The target was a thioredoxin from a Candidatus Melainabacteria bacterium. The site covered its two-cysteine active-site motif, the adjoining helix and neighboring loops, and the binder was a nanobody (VHH) of 117 residues.

Target sequence: MYNIFMITKLDEKNFDEYTKSGLKVVEFFAEWCGYCKMQKPILEEMEKVNIGQIDAEKSPSIARKFNINGFPTMIIMKNGSEVDRLVGFHSKYDIMSVVMKYLK

Starting nanobody sequence: QVQLVESGGGLVQAGDSLRLSCAASGRTFDAGSMGWFRQAPGKERERVASINLIDGSIDYADSVKGRFTISRDNAKRTLYLQMNTLKPEDTAVYYCAADGEYGGFYWGQGTQVTVSS

Predicted structure:
Amino acid sequence: MYNIFMITKLDEKNFDEYTKSGLKVVEFFAEWCGYCKMQKPILEEMEKVNIGQIDAEKSPSIARKFNINGFPTMIIMKNGSEVDRLVGFHSKYDIMSVVMKYLK
Amino acid sequence: QVQLVESGGGLVQAGDSLRLSCAASGRTFDAGSMGWFRQAPGKERERVASINLIDGSIDYADSVKGRFTISRDNAKRTLYLQMNTLKPEDTAVYYCAADGEYGGFYWGQGTQVTVSS
């Protein structure tokens, strides 16, 4: 039996509600993006981090709002505001290192 | 440094075939994905076909499925797009693309395909 922290799938319907409170990592991805496919299992293994994923091709207006210019891009959201970002493929430790700056 | 150079475009008649080639150079093509995109006048660039360089999975846009085939030759470091049963709506500049580990995309300069009725 294993314990999985489920990633929340985001679109226009739930983006604002998901991101308006707390500390969230939001990954913008594209379906054809090979490095995004490599990033997915890393995100699935992370603990104590709330992670949302959004397809930038299906939600282009949200991707434009955040000025997404590369994939994957992880936006660190705190209480509805972007506080940091990671562009490109990153290890679990890289992501957690950034997230920990904002836990308080 | 990643470079992508397309060739094989031209003027053809509806129903004809063309094969596009993309010569790739640089170290970042050992992983990630490559693909073909196109842009018709006055339209946004759209994905036509893509291939994952690690597992070989392929995806096509609905508008070209069954007519276009993406493939690669690893020895030549070349990506291909075989375009069969061409239609006037396939007229566009075709771009070869690759993603990169650091989030960037690499694009060729494009090759013009014009399909007349």

All structures were computer models, and every effect on binding was predicted from them rather than measured. Residues were numbered sequentially along each chain, not by an antibody scheme.

In the starting model, target Trp32 lay against binder Ser33 (CDR1), Phe37 and Arg47 (framework) and Phe105 (CDR3), which also met target Phe71. Target Tyr35 was contacted by binder Ala31, Asp99 and Glu101, and target Met38 by binder Ile54. Binder Ser33, Asp99, Glu101 and Gly103 made hydrogen bonds to the target backbone. Each trial was built on the running best and compared with it.

Trial 1 combined Ile54Tyr in CDR2 with Gly103Met in CDR3. What the pair did to predicted binding was weaken it greatly. Ile54 had rested against target Met38, and Gly103 had shared a backbone hydrogen bond with target Phe71. The variant could not be placed reliably on the target. Added bulk at either position may have been responsible.

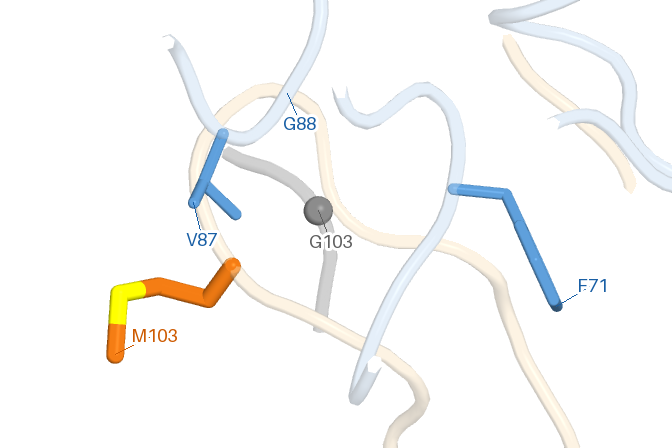
Gly103Met near target Phe71, Val87 and Gly88, with the old side chain in gray, the new one in orange and target residues in blue. Each close-up shows one of several predicted models, with close polar atoms joined by dashes; some don't hold up in repeat predictions, and the text doesn't count them.

Trial 2 introduced Gly103Ser and Phe105Trp, both in CDR3. Following these substitutions, predicted binding was sharply reduced, and no dependable binding geometry emerged. Phe105 had contacted target Trp32 and Phe71, where a larger ring may not have fitted. Alternatively, even a small side chain at 103 may have disturbed the backbone bond to Phe71.

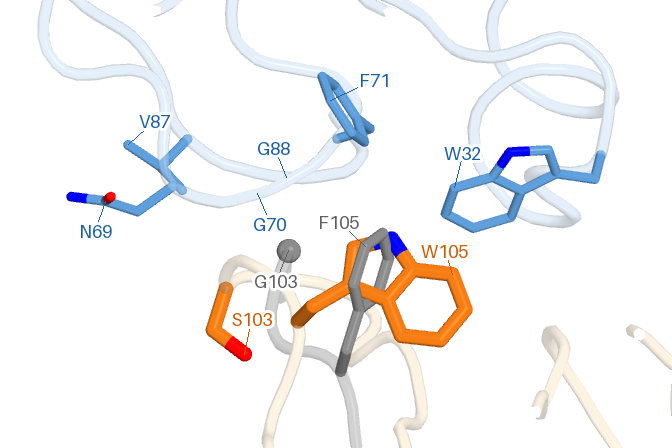
Phe105Trp and Gly103Ser with target Trp32, Phe71 and nearby residues.

The trial 3 variant, Asn52Asp in CDR2 with Gly100Phe in CDR3, was predicted to be far less able to bind. Asn52 had only grazed target Gly34 and Lys37, and Gly100 had grazed target Tyr35 and Phe71. The variant's placement was uncertain, so neither the new charge nor the new ring could be singled out.

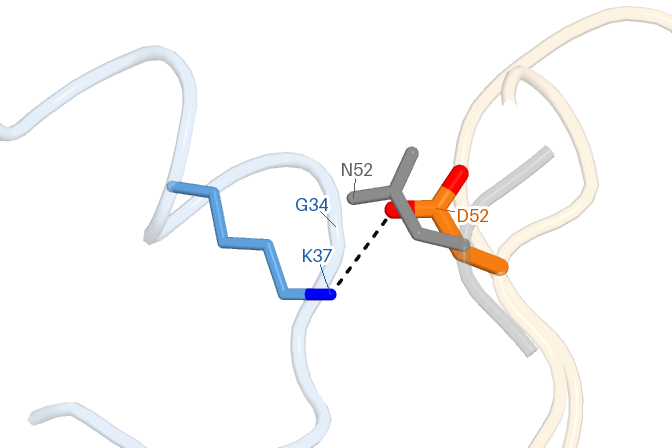
Asn52Asp beside target Gly34 and Lys37.

When introduced in trial 4, Ser33Leu in CDR1 and Tyr102His in CDR3 had little effect on predicted binding. Leu33 lost serine's hydrogen bonds to the backbone of target Trp32 and Gly34 but stayed against Trp32, which binder Ala97 now contacted too. Nonpolar contact may have offset the lost bonds. His102, like the tyrosine, only skimmed target Val87 and Gly88. Neither substitution was retained.

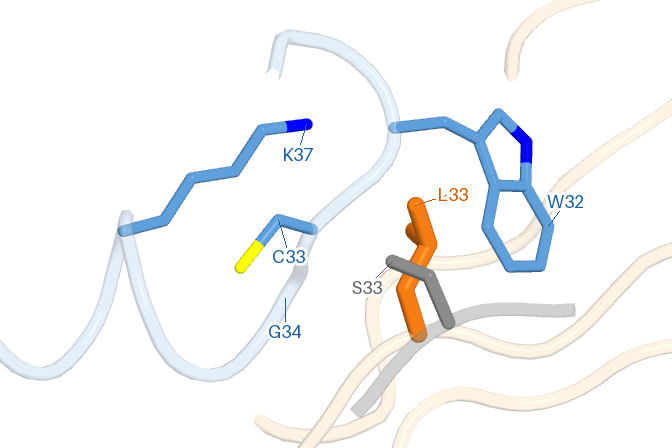
Ser33Leu with target Trp32, Cys33, Gly34 and Lys37.

What Ala31Met in CDR1 did to computed binding in trial 5 was leave it about as it was. The longer side chain kept alanine's contact with target Tyr35 and reached target Met38 as well. The position evidently had room, but the extra contact brought no clear benefit, and alanine stayed.

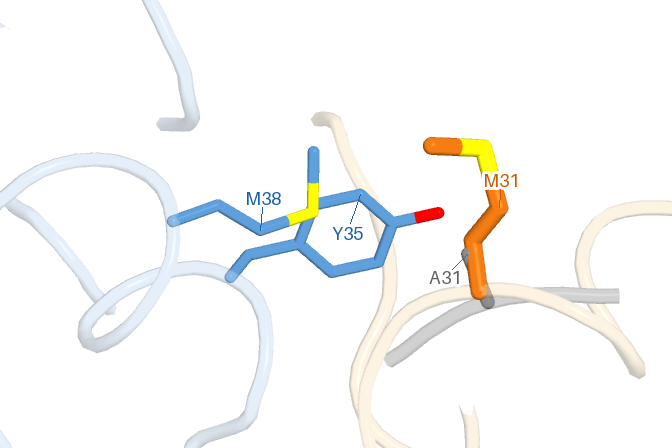
Ala31Met beside target Tyr35 and Met38.

Following Ser57Arg in CDR2 and Gly103Glu in CDR3, in trial 6, predicted binding fell steeply. Ser57 had made no consistent contact with the target, whereas Gly103 had been bonded to the backbone of target Phe71. No reliable complex was obtained. A charged side chain in place of glycine was the likelier cause, although it was not tested alone.

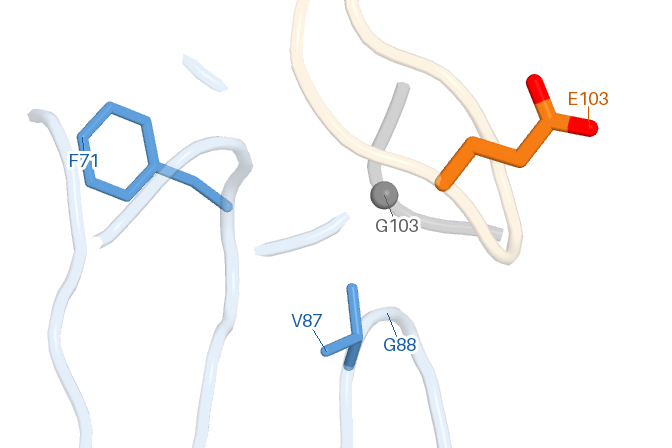
Gly103Glu near target Phe71, Val87 and Gly88.

The trial 7 variant, Ser50Gln in CDR2 with Asp99Gly in CDR3, was expected to bind much less well. Ser50 had been at the margin of target Trp32. Asp99 had lain against target Tyr35 and hydrogen-bonded to the backbone of Gly34 and Tyr35, which requires a side chain that glycine lacks. That loss could explain why the variant found no convincing position, though Gln50 may have contributed.

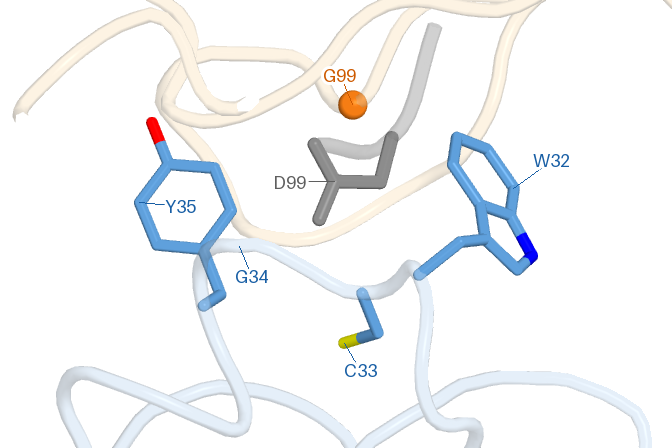
Asp99Gly, laid onto the earlier design's pose, with target Trp32, Cys33, Gly34 and Tyr35.

When introduced in trial 8, Glu101Lys and Tyr102Gln in CDR3 improved predicted binding. Lys101 preserved the contact with target Tyr35 and the backbone hydrogen bond with target Phe89, and it also packed against Phe89. Gln102 remained peripheral to target Val87 and Gly88. Lysine's long aliphatic stem may have suited the two aromatic residues, but its share of the gain was not isolated. Both substitutions entered the running best.

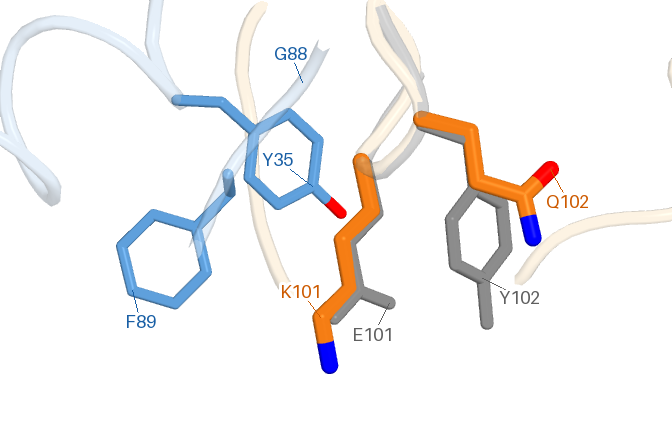
Glu101Lys and Tyr102Gln with target Tyr35, Gly88 and Phe89.

What Lys101Pro did to modelled binding in trial 9 was weaken it. Proline retained the Tyr35 contact and the backbone bond with target Phe89 but no longer packed against Phe89. This supported a role for side-chain reach at 101, although proline's rigidity may also have mattered. Lysine was kept.

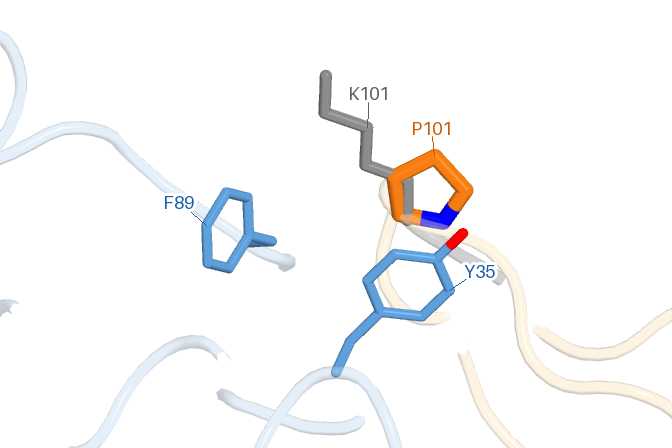
Lys101Pro beside target Tyr35 and Phe89.

Following Ala31Ile and Gly100Ser in trial 10, predicted binding was essentially unaltered. Ile31 added target Met38 to its Tyr35 contact, as methionine had, and Ser100 touched target Tyr35 and Phe71 as lightly as glycine did. Both seemed to be tolerated, and the running best stood.

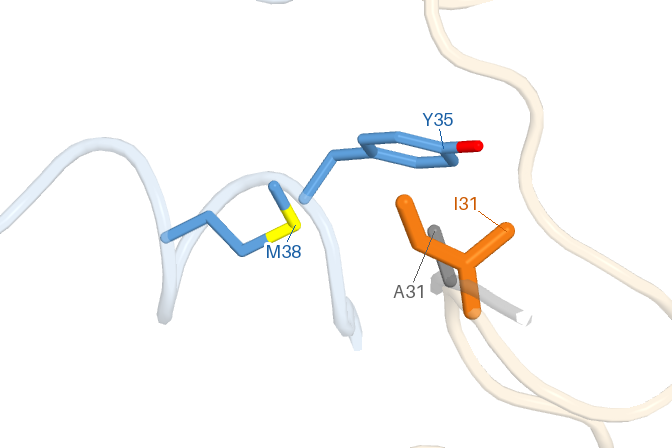
Ala31Ile beside target Tyr35 and Met38.

The trial 11 variant, Ser33Ile with Asp99Arg, was predicted to be a far poorer binder and could not be positioned with confidence. It replaced both side chains that had hydrogen-bonded to the target backbone between Trp32 and Tyr35. Since leucine had been accommodated at 33, the long, positive arginine was the stronger suspect, though isoleucine's branching could also have interfered.

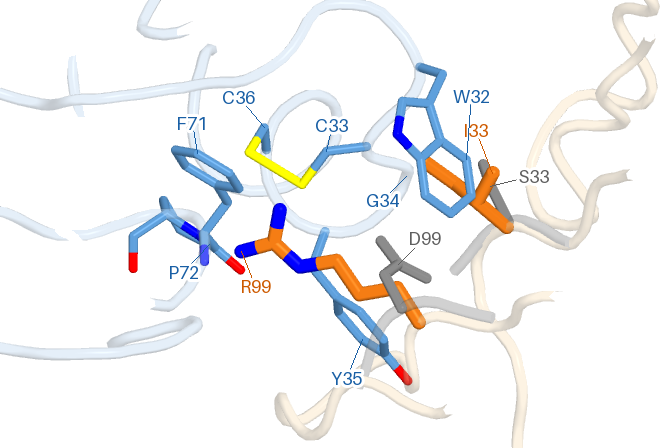
Asp99Arg and Ser33Ile, laid onto the earlier design's pose, with target Trp32 through Cys36, Phe71 and Pro72.

When introduced in trial 12, Ala98Met and Gly103Lys in CDR3 severely impaired predicted binding. Met98 lost alanine's slight contact with target Trp32, and Lys103 gave up the backbone bond with target Phe71, merely brushing Val87. Salt bridges appeared from binder Glu44 to target Arg64 and from binder Arg47 to target Glu57, and binder Gln102 bonded to the backbone of target Phe89. These suggested that the nanobody had shifted to a less favorable position.

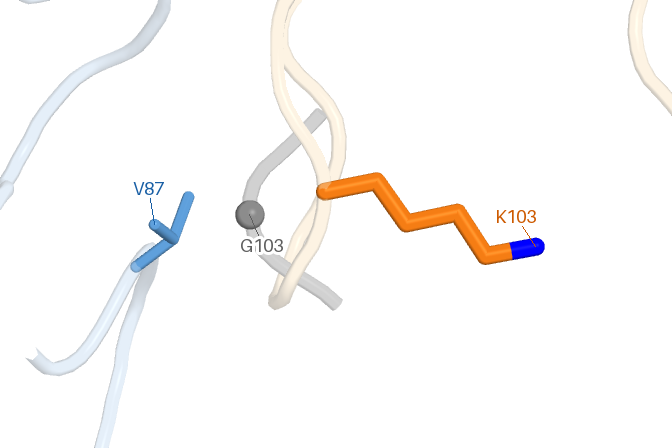
Gly103Lys near target Val87, with the old binder laid onto the new pose.

What Gly100Leu did to computed binding in trial 13 was reduce it. Leucine made only the same faint contacts with target Tyr35 and Phe71 as glycine, so the contacts did not explain the loss. Together with the serine and phenylalanine variants, the result was consistent with a preference for small residues here.

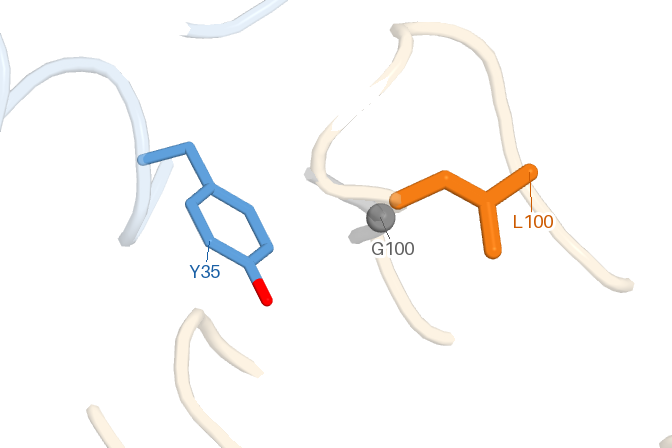
Gly100Leu beside target Tyr35.

Following Asn52Phe in trial 14, predicted binding was enhanced. Where asparagine had hardly reached target Gly34 and Lys37, the phenyl ring packed against both and against Met38, and binder Ala31 gained contact with Met38 too. A glycine, a lysine's aliphatic stem and a methionine offer a largely nonpolar surface, which probably suited the ring. Phe52 was carried forward.

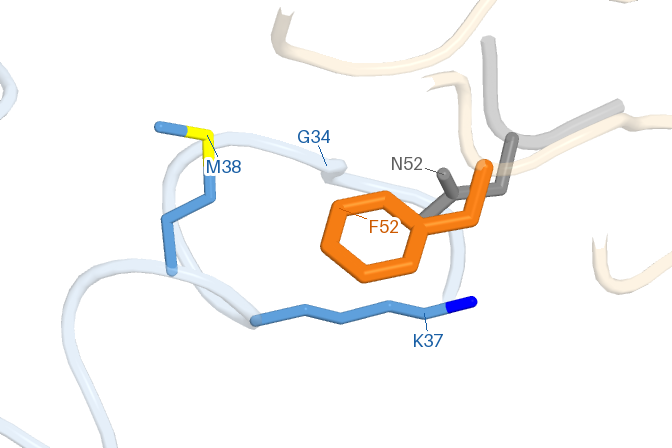
Asn52Phe with target Gly34, Lys37 and Met38.

The trial 15 variant, Gly32Ser in CDR1 with Gly103Ser, was predicted to bind far more weakly. Binder Ser32 drew closer to target Gly34 and Tyr35 than glycine had and bonded to the Tyr35 backbone, and binder Asp30, Ser50 and Gln102 also gained contacts. However, Ser103 lost the bond with target Phe71, binder Ala31 left Tyr35 and Met38, and binder Phe52 left Met38. The new contacts apparently did not compensate.

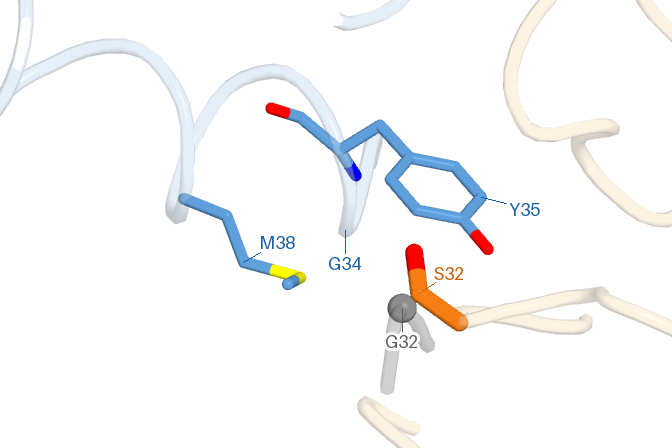
Gly32Ser with target Gly34, Tyr35 and Met38.

When introduced alone in trial 16, Asp99Gly greatly impaired predicted binding. The hydrogen bonds to target Gly34 and Tyr35 disappeared, leaving only glancing contact with Trp32 and Tyr35. Binder Ala31 lost Tyr35 and Met38, Phe52 exchanged Met38 for Trp32, and Asp30 formed a backbone bond to Tyr35. Exposed backbone amides at the start of a helix favor a carboxylate partner, so Asp99 probably anchored the surrounding interface.

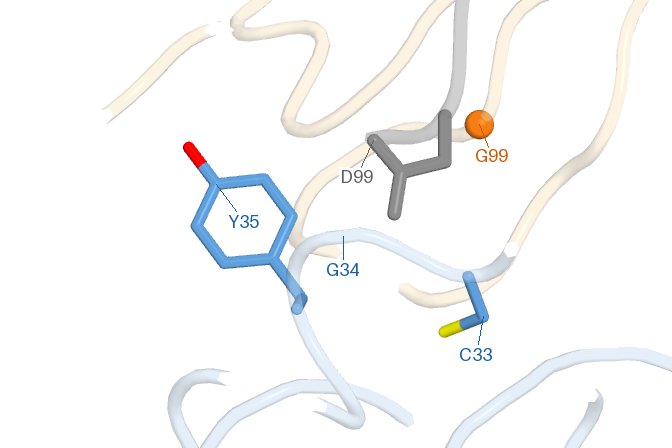
Asp99Gly with target Cys33, Gly34 and Tyr35.

What Gly100Ser and Gly104Pro in CDR3 did to predicted binding in trial 17 was strengthen it. Ser100 stayed in light contact with target Tyr35 and Phe71, while Pro104 came just within reach of target Asn69 and Gly70, where glycine had made no lasting contact. Binder Ala97 now met target Trp32, and binder Phe105 added target Ala30 and Cys33. Proline may have stiffened the loop and seated its neighbors better, though it was not tested without the serine. Both were retained.

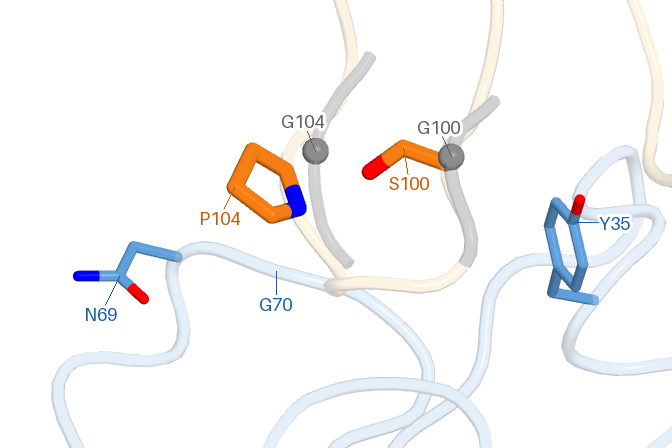
Gly100Ser and Gly104Pro with target Tyr35, Asn69 and Gly70.

Following Phe52Gly and Asp99Thr in trial 18, predicted binding was greatly reduced. Gly52 lost the ring's contacts with target Gly34, Lys37 and Met38, and Thr99 lay against target Trp32 and Cys33 without aspartate's hydrogen bonds. Binder Ala31 lost target Tyr35 and binder Phe105 lost target Ala30, while binder Ser57 gained a hydrogen bond to Lys37. Either substitution could plausibly have caused the decline.

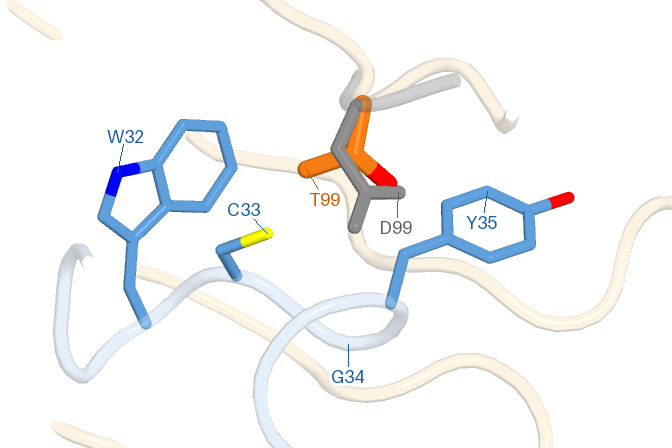
Asp99Thr with target Trp32, Cys33, Gly34 and Tyr35.

The best design overall came from trial 17 and carried Asn52Phe, Gly100Ser, Glu101Lys, Tyr102Gln and Gly104Pro. It was predicted to bind far better than the starting nanobody, and its interface was modelled with confidence.

Final nanobody sequence: QVQLVESGGGLVQAGDSLRLSCAASGRTFDAGSMGWFRQAPGKERERVASIFLIDGSIDYADSVKGRFTISRDNAKRTLYLQMNTLKPEDTAVYYCAADSKQGPFYWGQGTQVTVSS

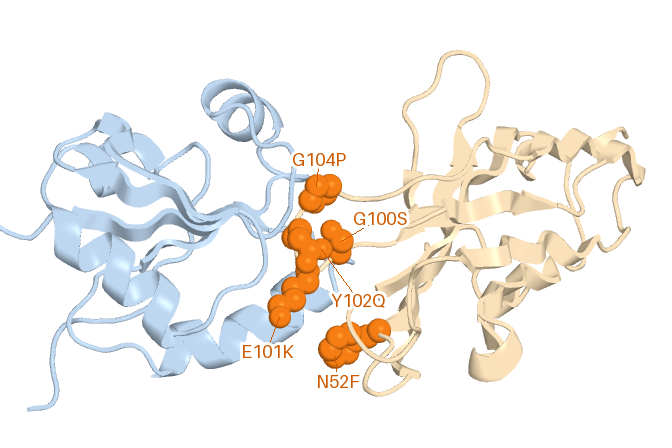
The final complex, with the target in pale blue, the binder in pale orange and the side chains that differ from the start as orange spheres.

The predictions favored a binder that paired with the target's exposed backbone and covered the nonpolar surface around it. Binder position 99 called for aspartate, bonded to target Gly34 and Tyr35. Position 103 appeared to need glycine, bonded to target Phe71, as every variant replacing it fared far worse, although each carried a second substitution. Target Trp32 was enclosed by binder Ser33, Phe37, Arg47, Ala97 and Phe105. An aromatic ring was favored at binder position 52, over target Gly34, Lys37 and Met38, and lysine at 101, against target Tyr35 and Phe89. Proline at 104 was favorable alongside serine at 100.

Binder positions 31 and 102 were permissive, and 33 accepted leucine in one pairing. The predictions argued against replacing Asp99, adding a side chain at 103, placing bulk at 100 or using proline at 101. New salt bridges and hydrogen bonds elsewhere did not rescue variants that had lost the backbone bonds made by Asp99 or Gly103.